# Shaping an antibody Fv against a Sporosarcina DUF1033 protein

The target is a DUF1033 family protein from an unclassified Sporosarcina, or possibly one domain of it.

Target sequence: MYEVVYMKADFEPWWMFEEWREYSVTSKTFTDSQSMQEHLQQLIEEMLPQFDYYEHRKGCFHAFWSDSEKHYCEGCEGDSQIYHGIIVLFNDRPNLS

The starting binder is an antibody Fv: VH: QVQLVQSGAEVKKPGSSVKVSCKASGGTSGLALVSWVRQAPGQGLEWMGWIVPSTGNTNYAQKFQGRVIITADESSNTAYMELNSLKSEDTAVYYCAKMTIYLDSDPDGGGSAALDIWGQGTMVTVSS VL: DIVLTQTPLSLPVSLGDQASISCRSSQSLVDGNGNTSLHWYLQKPGQSPKLLIYKVSNRLSGVPDRFSGSGSGTDFTLKISRVEAEDLGVYFCSQTLRKQPPTFGAGTKLELK

Here is the predicted structure of the unmutated complex.
């Protein structure tokens, strides 16, 4: 069972901090790899032109960000970088390549 | 493979409007991001704007701001470009197009995109 | 908007000649990841543009190796080592630097002398 999670957080998706699912915005599941890859491709096509930076890691983590999109963090007393992240999971684990 | 099929050629009078359709087929579900590009006879290519059909968000080239309306119908996988207050200089072939993503080849890296998938074009002629 | 200036606008050749087409950008096309988003198209009469080369120098599948792209930053070149009849048409450079409107050069018409 594949899952593609779109998330917004002040950390990159590959850290997968213990409570990372709290930052999930949307999630979609697939029974086969081809349908999952097609959905992932559509997300990347949609997001890539809209952000200054893009990085992918380990075949399953994708991060999009721009210097202009930051969140004021009162606990940090400063701005934190916002990342638009995609995580691809297989059976609840990162779909590593 | 995604294919983009556009509506047929149109002849219009100055001051009227035109609405061109672009239907995605033969590929995956849904449109992701659709650009509109025009080309006057014997001239270069001119990007007009794009739409993200899933959200309806649009971005228009400054030159067309106020005259162009780009919309999409997600249920029919169809995008539309409407150009208002037509003039003779709007005579052109209008294309819809989508980007192909080219990831860096290692498991870690970046990526880029280029407009690779184009509709067949729609000739719009504006004459009195 | 990023302006792409192509030279020459018309390039008459004989079959078998080498052809060279220049594209100059009004600003650097290098993105935050170090990718240079400069591409080359060929458009034949009555057809949609067809992508030949993406990211300066990468040929699409099916594009002959007589086509080569090079350059960096703001200055780019497309070369055809031995022009064939099927290579005739109009060549465009294009940029897709992120968060910028895509733009195109004015085109270079490759035609027989």
């Amino acid at each position: 069972m594949y899952e593609v999670v779109y998330m917004k957080a002040d950390f990159e998706p590959w850290w997968m901090f213990e409570e990372w699912r709290e930052y999930s915005v949307t999630s979609k599941t697939f029974t086969d790899s081809q349908s999952m890859q097609e959905h992932l491709q559509q997300l990347i096509e949609e997001m890539l032109p809209q952000f200054d930076y893009y990085e992918h890691r380990k075949g399953c983590f994708h991060a999009f960000w721009s210097d202009s999109e930051k969140h004021y963090c009162e606990g940090c007393e400063g701005d934190s970088q916002i990342y638009h992240g995609i995580i691809v999971l297989f059976n609840d684990r990162p779909n590593l390549s | 493979q995604v294919q983009l099929v556009q509506s047929g050629a149109e002849v219009k009078k100055p001051g009227s409007s035109v609405k061109v359709s672009c239907k995605a087929s033969g590929g995956t579900s849904g449109l992701a991001l659709v650009s509109w590009v025009r080309q006057a006879p014997g001239q270069g290519l001119e990007w007009m704007g794009w739409i993200v059909p899933s959200t309806g968000n649009t971005n228009y080239a400054q030159k067309f701001q106020g005259r162009v309306i780009i919309t999409a119908d997600e249920s029919s996988n169809t995008a539309y470009m409407e150009l208002n207050s037509l003039k003779s200089e709007d005579t052109a072939v209008y294309y819809c197009a989508k980007m192909t993503i080219y990831l860096d080849s290692d498991p870690d890296g970046g990526g880029s995109a280029a407009l690779d998938i184009w509709g067949q074009g729609t000739m719009v002629t504006v004459s009195s | 908007d990023i302006v792409l200036t192509q030279t020459p606008l018309s390039l008459p050749v004989s079959l078998g000649d080498q052809a060279s087409i220049s594209c100059r950008s009004s600003q650097s096309l290098v993105d935050g990841n170090g990718n240079t988003s400069l591409h080359w198209y060929l458009q034949k009469p009555g057809q949609s543009p067809k992508l030949l080369i993406y990211k300066v120098s990468n040929r699409l599948s099916g594009v002959p190796d007589r086509f080569s792209g090079s350059g960096s930053g703001t200055d780019f070149t497309l070369k055809i080592s031995r022009v064939e009849a099927e290579d005739l048409g109009v060549y465009f450079c294009s940029q897709t630097l992120r968060k910028q409107p895509p733009t195109f050069g004015a085109g270079t018409k490759l035609e027989l002398k």

The site runs from a helical face, Glu38 to Gln50, through Phe51 into a strand, Asp52 to Arg57, and on to the loop at Lys58 and Gly59. Target residues carry no prefix, while H: and L: mark the binder's heavy and light chains, each numbered sequentially.

At the outset, CDR-H1 and CDR-H2 sit against the helix, the long CDR-H3 reaches from helix to strand, and the light chain covers their junction. All structures and binding changes here are computed predictions, not measurements.

## Design 1: H:Trp50Ser and L:Asn33Tyr

Carrying H:Trp50Ser and L:Asn33Tyr, the binder is predicted to attach far less firmly than the starting design, which remains the running best. H:Trp50 in CDR-H2 rests against Pro49, and L:Asn33 in CDR-L1 hydrogen-bonds to the Tyr54 backbone. The mutant cannot be placed reliably, so lost packing and crowding at the strand are only possible explanations.

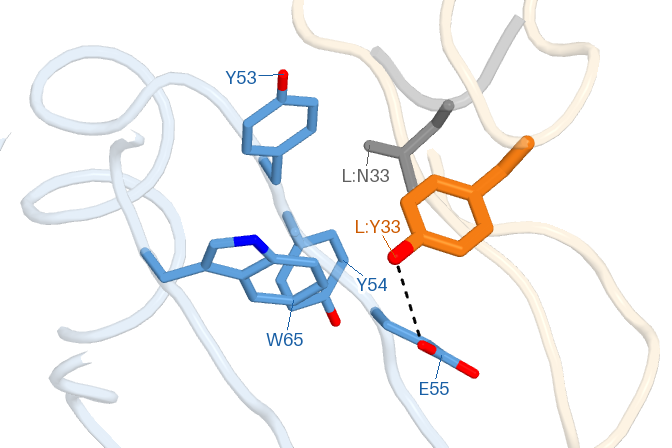
L:Asn33Tyr near Tyr53, Tyr54 and Glu55, with the old side chain gray, the new one orange and target residues blue. Each close-up shows one of several predicted models, with close polar atoms joined by dashes; the text counts only contacts that most of the models share.

## Design 2: H:Ala32Val

Computed scoring places H:Ala32Val below the running best. This CDR-H1 alanine fits against Gln42 and Glu45 on the helix. A branched valine may be too bulky there, though there is no trustworthy model of the complex to check.

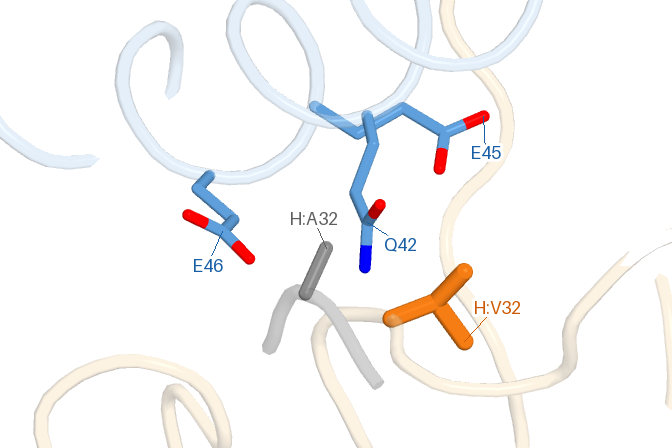
H:Ala32Val beside Gln42, Glu45 and Glu46.

## Design 3: H:Leu103Pro

The binder bearing H:Leu103Pro is predicted to underperform the running best. The CDR-H3 leucine lies against Tyr54 and His56, whereas proline finds no lasting contact. H:Pro107 and H:Asp108 also lose their hydrogen bonds to the Lys58 backbone, suggesting that proline's constrained backbone distorts the loop further along.

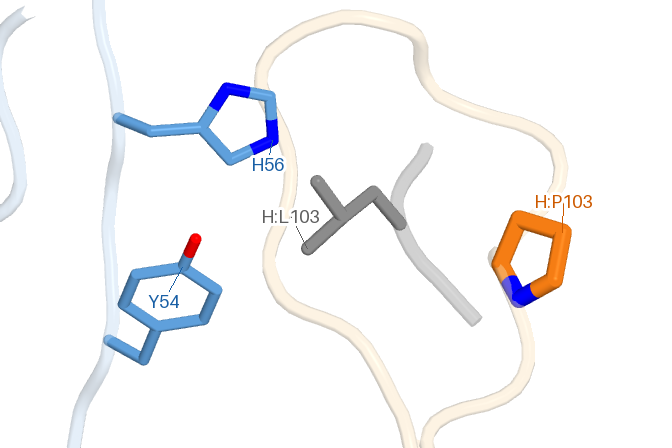
H:Leu103Pro beside Tyr54 and His56.

## Design 4: H:Val52Ile and H:Asp108Gln

The H:Val52Ile, H:Asp108Gln mutant should, by prediction, bind more avidly than the running best, and both substitutions are kept. In CDR-H2, isoleucine retains valine's contact with Glu46 and also reaches Gln50. In CDR-H3, glutamine trades aspartate's contacts with Arg57 and the Lys58 backbone for packing against Glu55, where a neutral amide plausibly sits better than an acid. Nearby backbone hydrogen bonds rearrange, and either substitution could account for the gain.

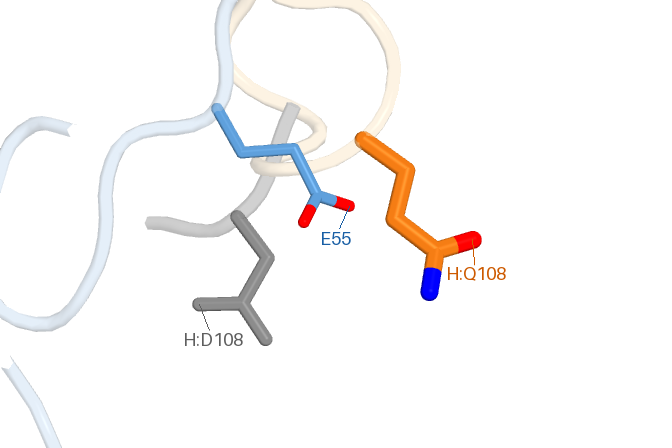
H:Asp108Gln beside Glu55, with the old binder laid onto the new pose.

## Design 5: H:Ala113Leu

With H:Ala113Leu, the binder is expected to attach more firmly, and this becomes the running best. The CDR-H3 alanine only grazes Leu48, while leucine settles against both Leu48 and Glu45, probably filling spare space with nonpolar surface. The H:Ile101 backbone also gains a hydrogen bond to Glu45, although H:Pro107 and L:Lys99 lose backbone bonds.

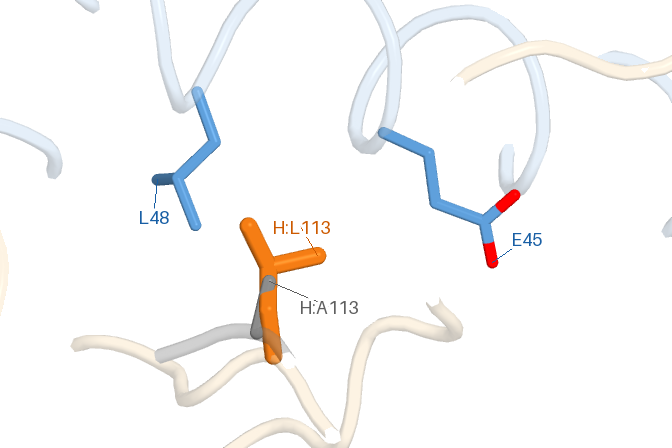
H:Ala113Leu beside Glu45 and Leu48.

## Design 6: H:Asp106Glu and L:Asn33Ser

Scoring of the modelled complex puts H:Asp106Glu with L:Asn33Ser above the running best, so both go forward. The aspartate hydrogen-bonds to the target's terminal Ser97. Glutamate, one methylene longer, instead bonds to His56 and the backbone of Lys58 and Gly59, lying along that loop. Meanwhile L:Asn33, by now only brushing Tyr54 and Glu55, gives way to a serine that bonds to the Tyr54 backbone. This design cannot separate their contributions.

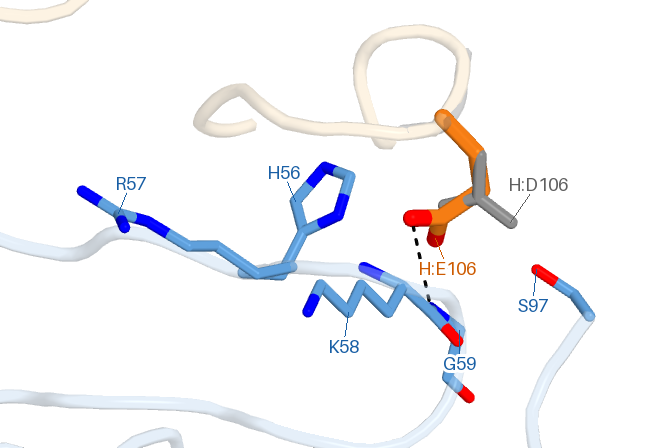
H:Asp106Glu with His56, Arg57, Lys58, Gly59 and Ser97.

## Design 7: H:Gly30Ser

The binder bearing H:Gly30Ser is predicted to perform much like the running best, and glycine stays. Either residue only skims Gln42 from CDR-H1, so the added hydroxyl appears to find no useful partner.

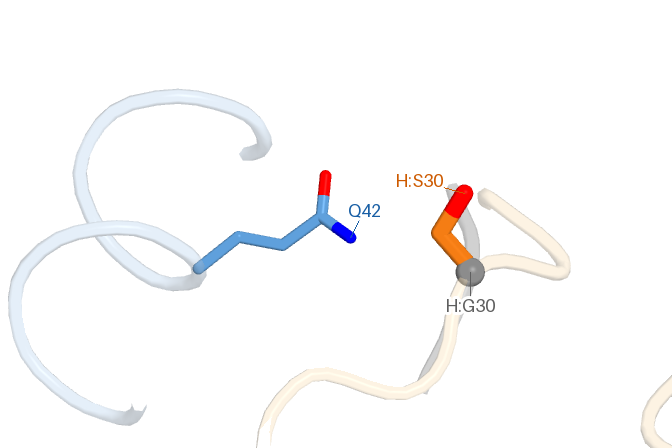
H:Gly30Ser beside Gln42.

## Design 8: H:Ser29Tyr and H:Ser105Asp

The H:Ser29Tyr, H:Ser105Asp mutant is expected to bind about as the running best does, and neither substitution is kept. Tyrosine turns a glancing CDR-H1 contact with Glu38 and Gln42 into proper packing. In CDR-H3, aspartate stays at the fringe of His56, as serine does. The two could be individually neutral or could cancel.

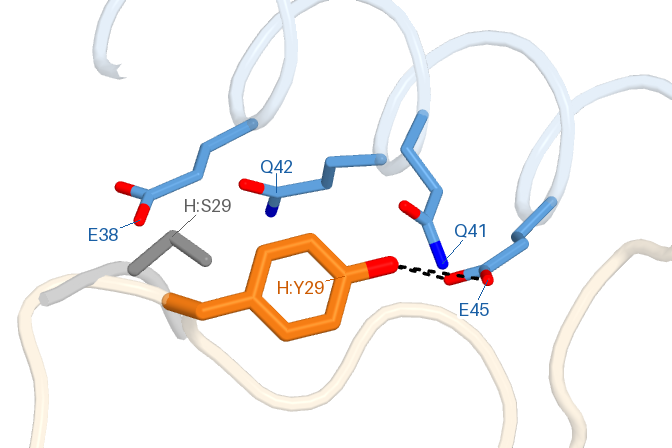
H:Ser29Tyr with Glu38, Gln41, Gln42 and Glu45.

## Design 9: H:Ser29Tyr

Carrying H:Ser29Tyr alone, the binder is predicted to attach with roughly equal firmness, so serine stays. The ring again lies against Glu38 and Gln42, which serine scarcely reaches. Covering this polar end of the site apparently earns little.

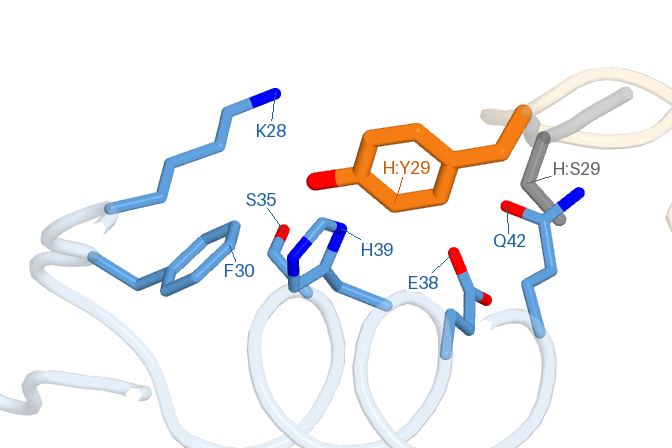
H:Ser29Tyr with target residues including Glu38, His39 and Gln42.

## Design 10: H:Leu33Ala and H:Gly110Pro

Computed scoring places H:Leu33Ala with H:Gly110Pro far below the running best. Alanine gives up most of the CDR-H1 leucine's contact with Pro49. Proline, rigid and lacking an amide hydrogen, loses glycine's backbone bond to His56, and H:Asp104 and H:Glu106 lose their bonds to that histidine too. New contacts with Gln41, Pro49 and Gln50 do not compensate, and either substitution may dominate the loss.

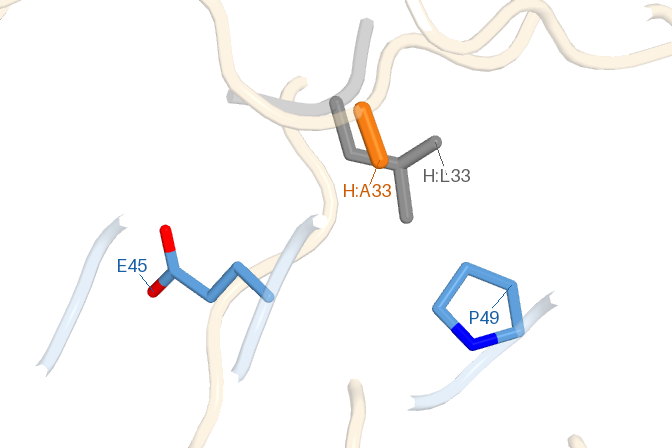
H:Leu33Ala beside Glu45 and Pro49.

## Design 11: H:Ser105Asp

The binder bearing H:Ser105Asp alone performs about like the running best in the model, and the substitution is dropped. Neither side chain does more than brush His56. Both halves of design 8 therefore look neutral on their own.

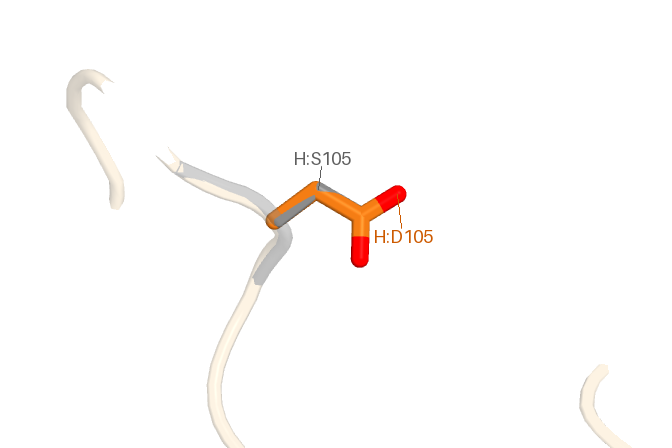
H:Ser105Asp, with no target residue close enough to be drawn.

## Design 12: H:Thr100Ile and H:Gly109Met

The H:Thr100Ile, H:Gly109Met mutant is predicted to bind less avidly than the running best. Isoleucine, like threonine, hardly meets Gln41 and Glu45. Methionine keeps glycine's backbone pairing with His56 and adds packing against Glu55 and Arg57, but H:Glu106 loses its hydrogen bonds to His56, Lys58 and Gly59. One or both substitutions may shift CDR-H3 at a cost that exceeds the new packing.

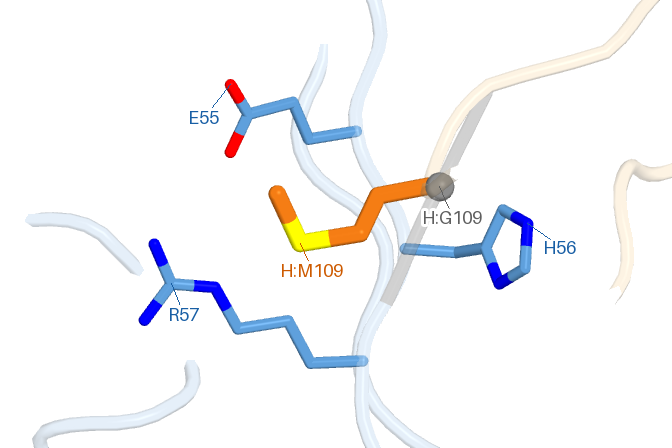
H:Gly109Met beside Glu55, His56 and Arg57.

## Design 13: H:Gly111Val and L:Arg98Val

With H:Gly111Val and L:Arg98Val, the binder is expected to attach far less firmly. The CDR-L3 arginine lies against Leu48 and Tyr53 and hydrogen-bonds to the backbone of Phe51 and Asp52. Valine has neither the reach nor the side-chain donors for this. H:Val111 meets Leu48 and Tyr54 more closely than glycine does, yet H:Glu106 loses bonds to His56 and Lys58, so both chains may contribute to the drop.

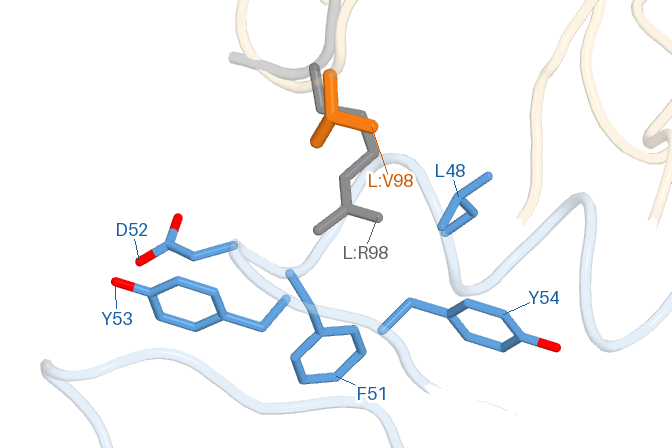
L:Arg98Val with Leu48, Phe51, Asp52, Tyr53 and Tyr54.

## Design 14: H:Leu103Ile and H:Gln108Asp

Scoring of the predicted interface puts H:Leu103Ile with H:Gln108Asp below the running best. Isoleucine keeps leucine's contact with His56 but loses Tyr54. Aspartate still meets Arg57 and regains the Lys58 backbone, but gives up the hydrogen bond that glutamine now makes to Glu55. H:Pro107 gains contacts while H:Asp104 and H:Glu106 lose bonds, suggesting that even conservative changes can reseat this loop.

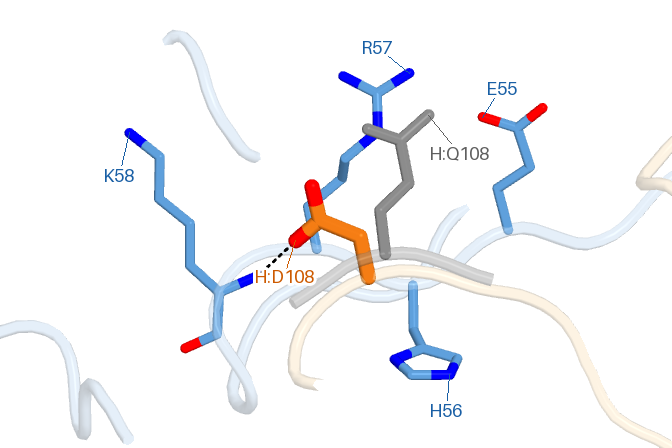
H:Gln108Asp with Glu55, His56, Arg57 and Lys58.

## Design 15: H:Ile52Lys and H:Glu106His

The binder bearing H:Ile52Lys and H:Glu106His is predicted to underperform the running best by a wide margin. Lysine exchanges isoleucine's packing against Glu46 and Gln50 for a hydrogen bond to the Glu46 backbone, forming no salt bridge despite its charge. Histidine loses glutamate's whole network and merely grazes His56, Gly59 and Ser97. Either loss could matter.

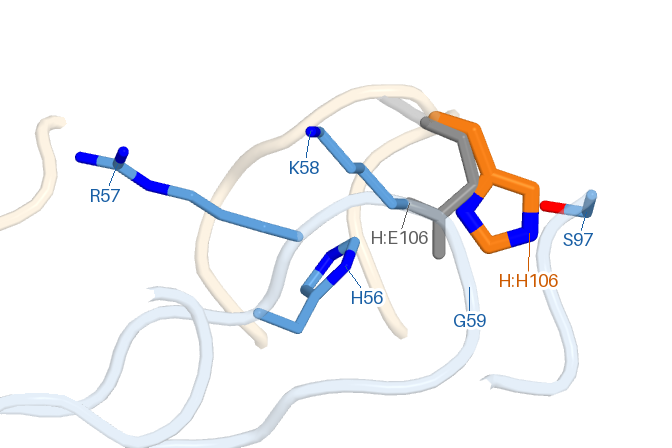
H:Glu106His with His56, Arg57, Lys58, Gly59 and Ser97.

## Design 16: L:Ser33Gly

The L:Ser33Gly mutant should, by prediction, bind much as the running best does, and serine is retained. Glycine loses the hydrogen bond to the Tyr54 backbone and makes no persistent contact. That bond thus seems dispensable, which hints, without isolating it, that H:Asp106Glu supplies the gain in design 6.

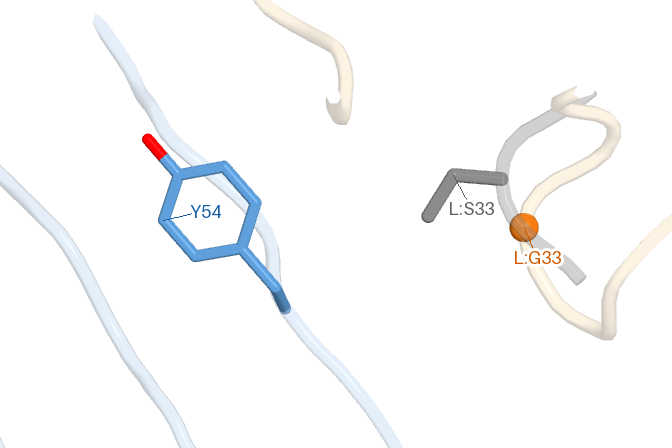
L:Ser33Gly beside Tyr54.

## The final design and what the target wants

The overall best is design 6, carrying H:Val52Ile, H:Asp106Glu, H:Asp108Gln, H:Ala113Leu and L:Asn33Ser. It is predicted to bind far better than the start, with a confidently modelled interface.

Final sequence: VH: QVQLVQSGAEVKKPGSSVKVSCKASGGTSGLALVSWVRQAPGQGLEWMGWIIPSTGNTNYAQKFQGRVIITADESSNTAYMELNSLKSEDTAVYYCAKMTIYLDSEPQGGGSLALDIWGQGTMVTVSS VL: DIVLTQTPLSLPVSLGDQASISCRSSQSLVDGSGNTSLHWYLQKPGQSPKLLIYKVSNRLSGVPDRFSGSGSGTDFTLKISRVEAEDLGVYFCSQTLRKQPPTFGAGTKLELK

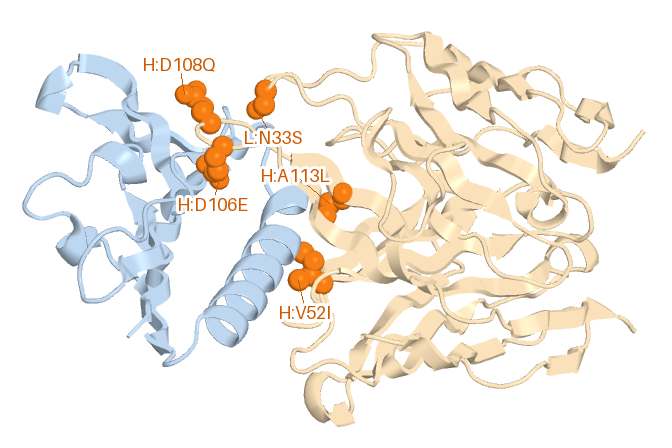
The final complex, with the target pale blue, the binder pale orange and side chains that differ from the start as orange spheres.

Along the helix, the predictions favor nonpolar side chains of well-matched size: small H:Ala32 against Gln42 and Glu45, H:Leu33 and H:Trp50 over Pro49, H:Ile52 against Glu46 and Gln50, and H:Leu113 against Glu45 and Leu48. That last leucine is the only gain isolated by a single substitution. H:Ile101 packing and the salt bridges from H:Lys98 to Glu45 and L:Lys99 to Asp52 appear in both the starting and final models but are untested.

Along the strand and loop, they favor hydrogen bonds to the target's backbone and to His56. The preferred arrangement has a long donor at L:Arg98, a long acid at H:Glu106, a neutral amide at H:Gln108, H:Leu103 across Tyr54 and His56, and a flexible run from H:Gly109 to H:Gly111. Much of this rests on paired substitutions, but every design that falls behind design 6 after its adoption also loses H:Glu106 hydrogen bonds.

The predictions argue against valine at H:32 and proline at H:103 and, less directly, against replacing those glycines, trimming the residues over Pro49, shortening L:Arg98 or placing lysine at H:52. The changes tried at H:29, H:30 and H:105 make little difference, as does glycine at L:33. Extra contact alone does not ensure better predicted binding, particularly when it comes at the expense of the CDR-H3 network around His56.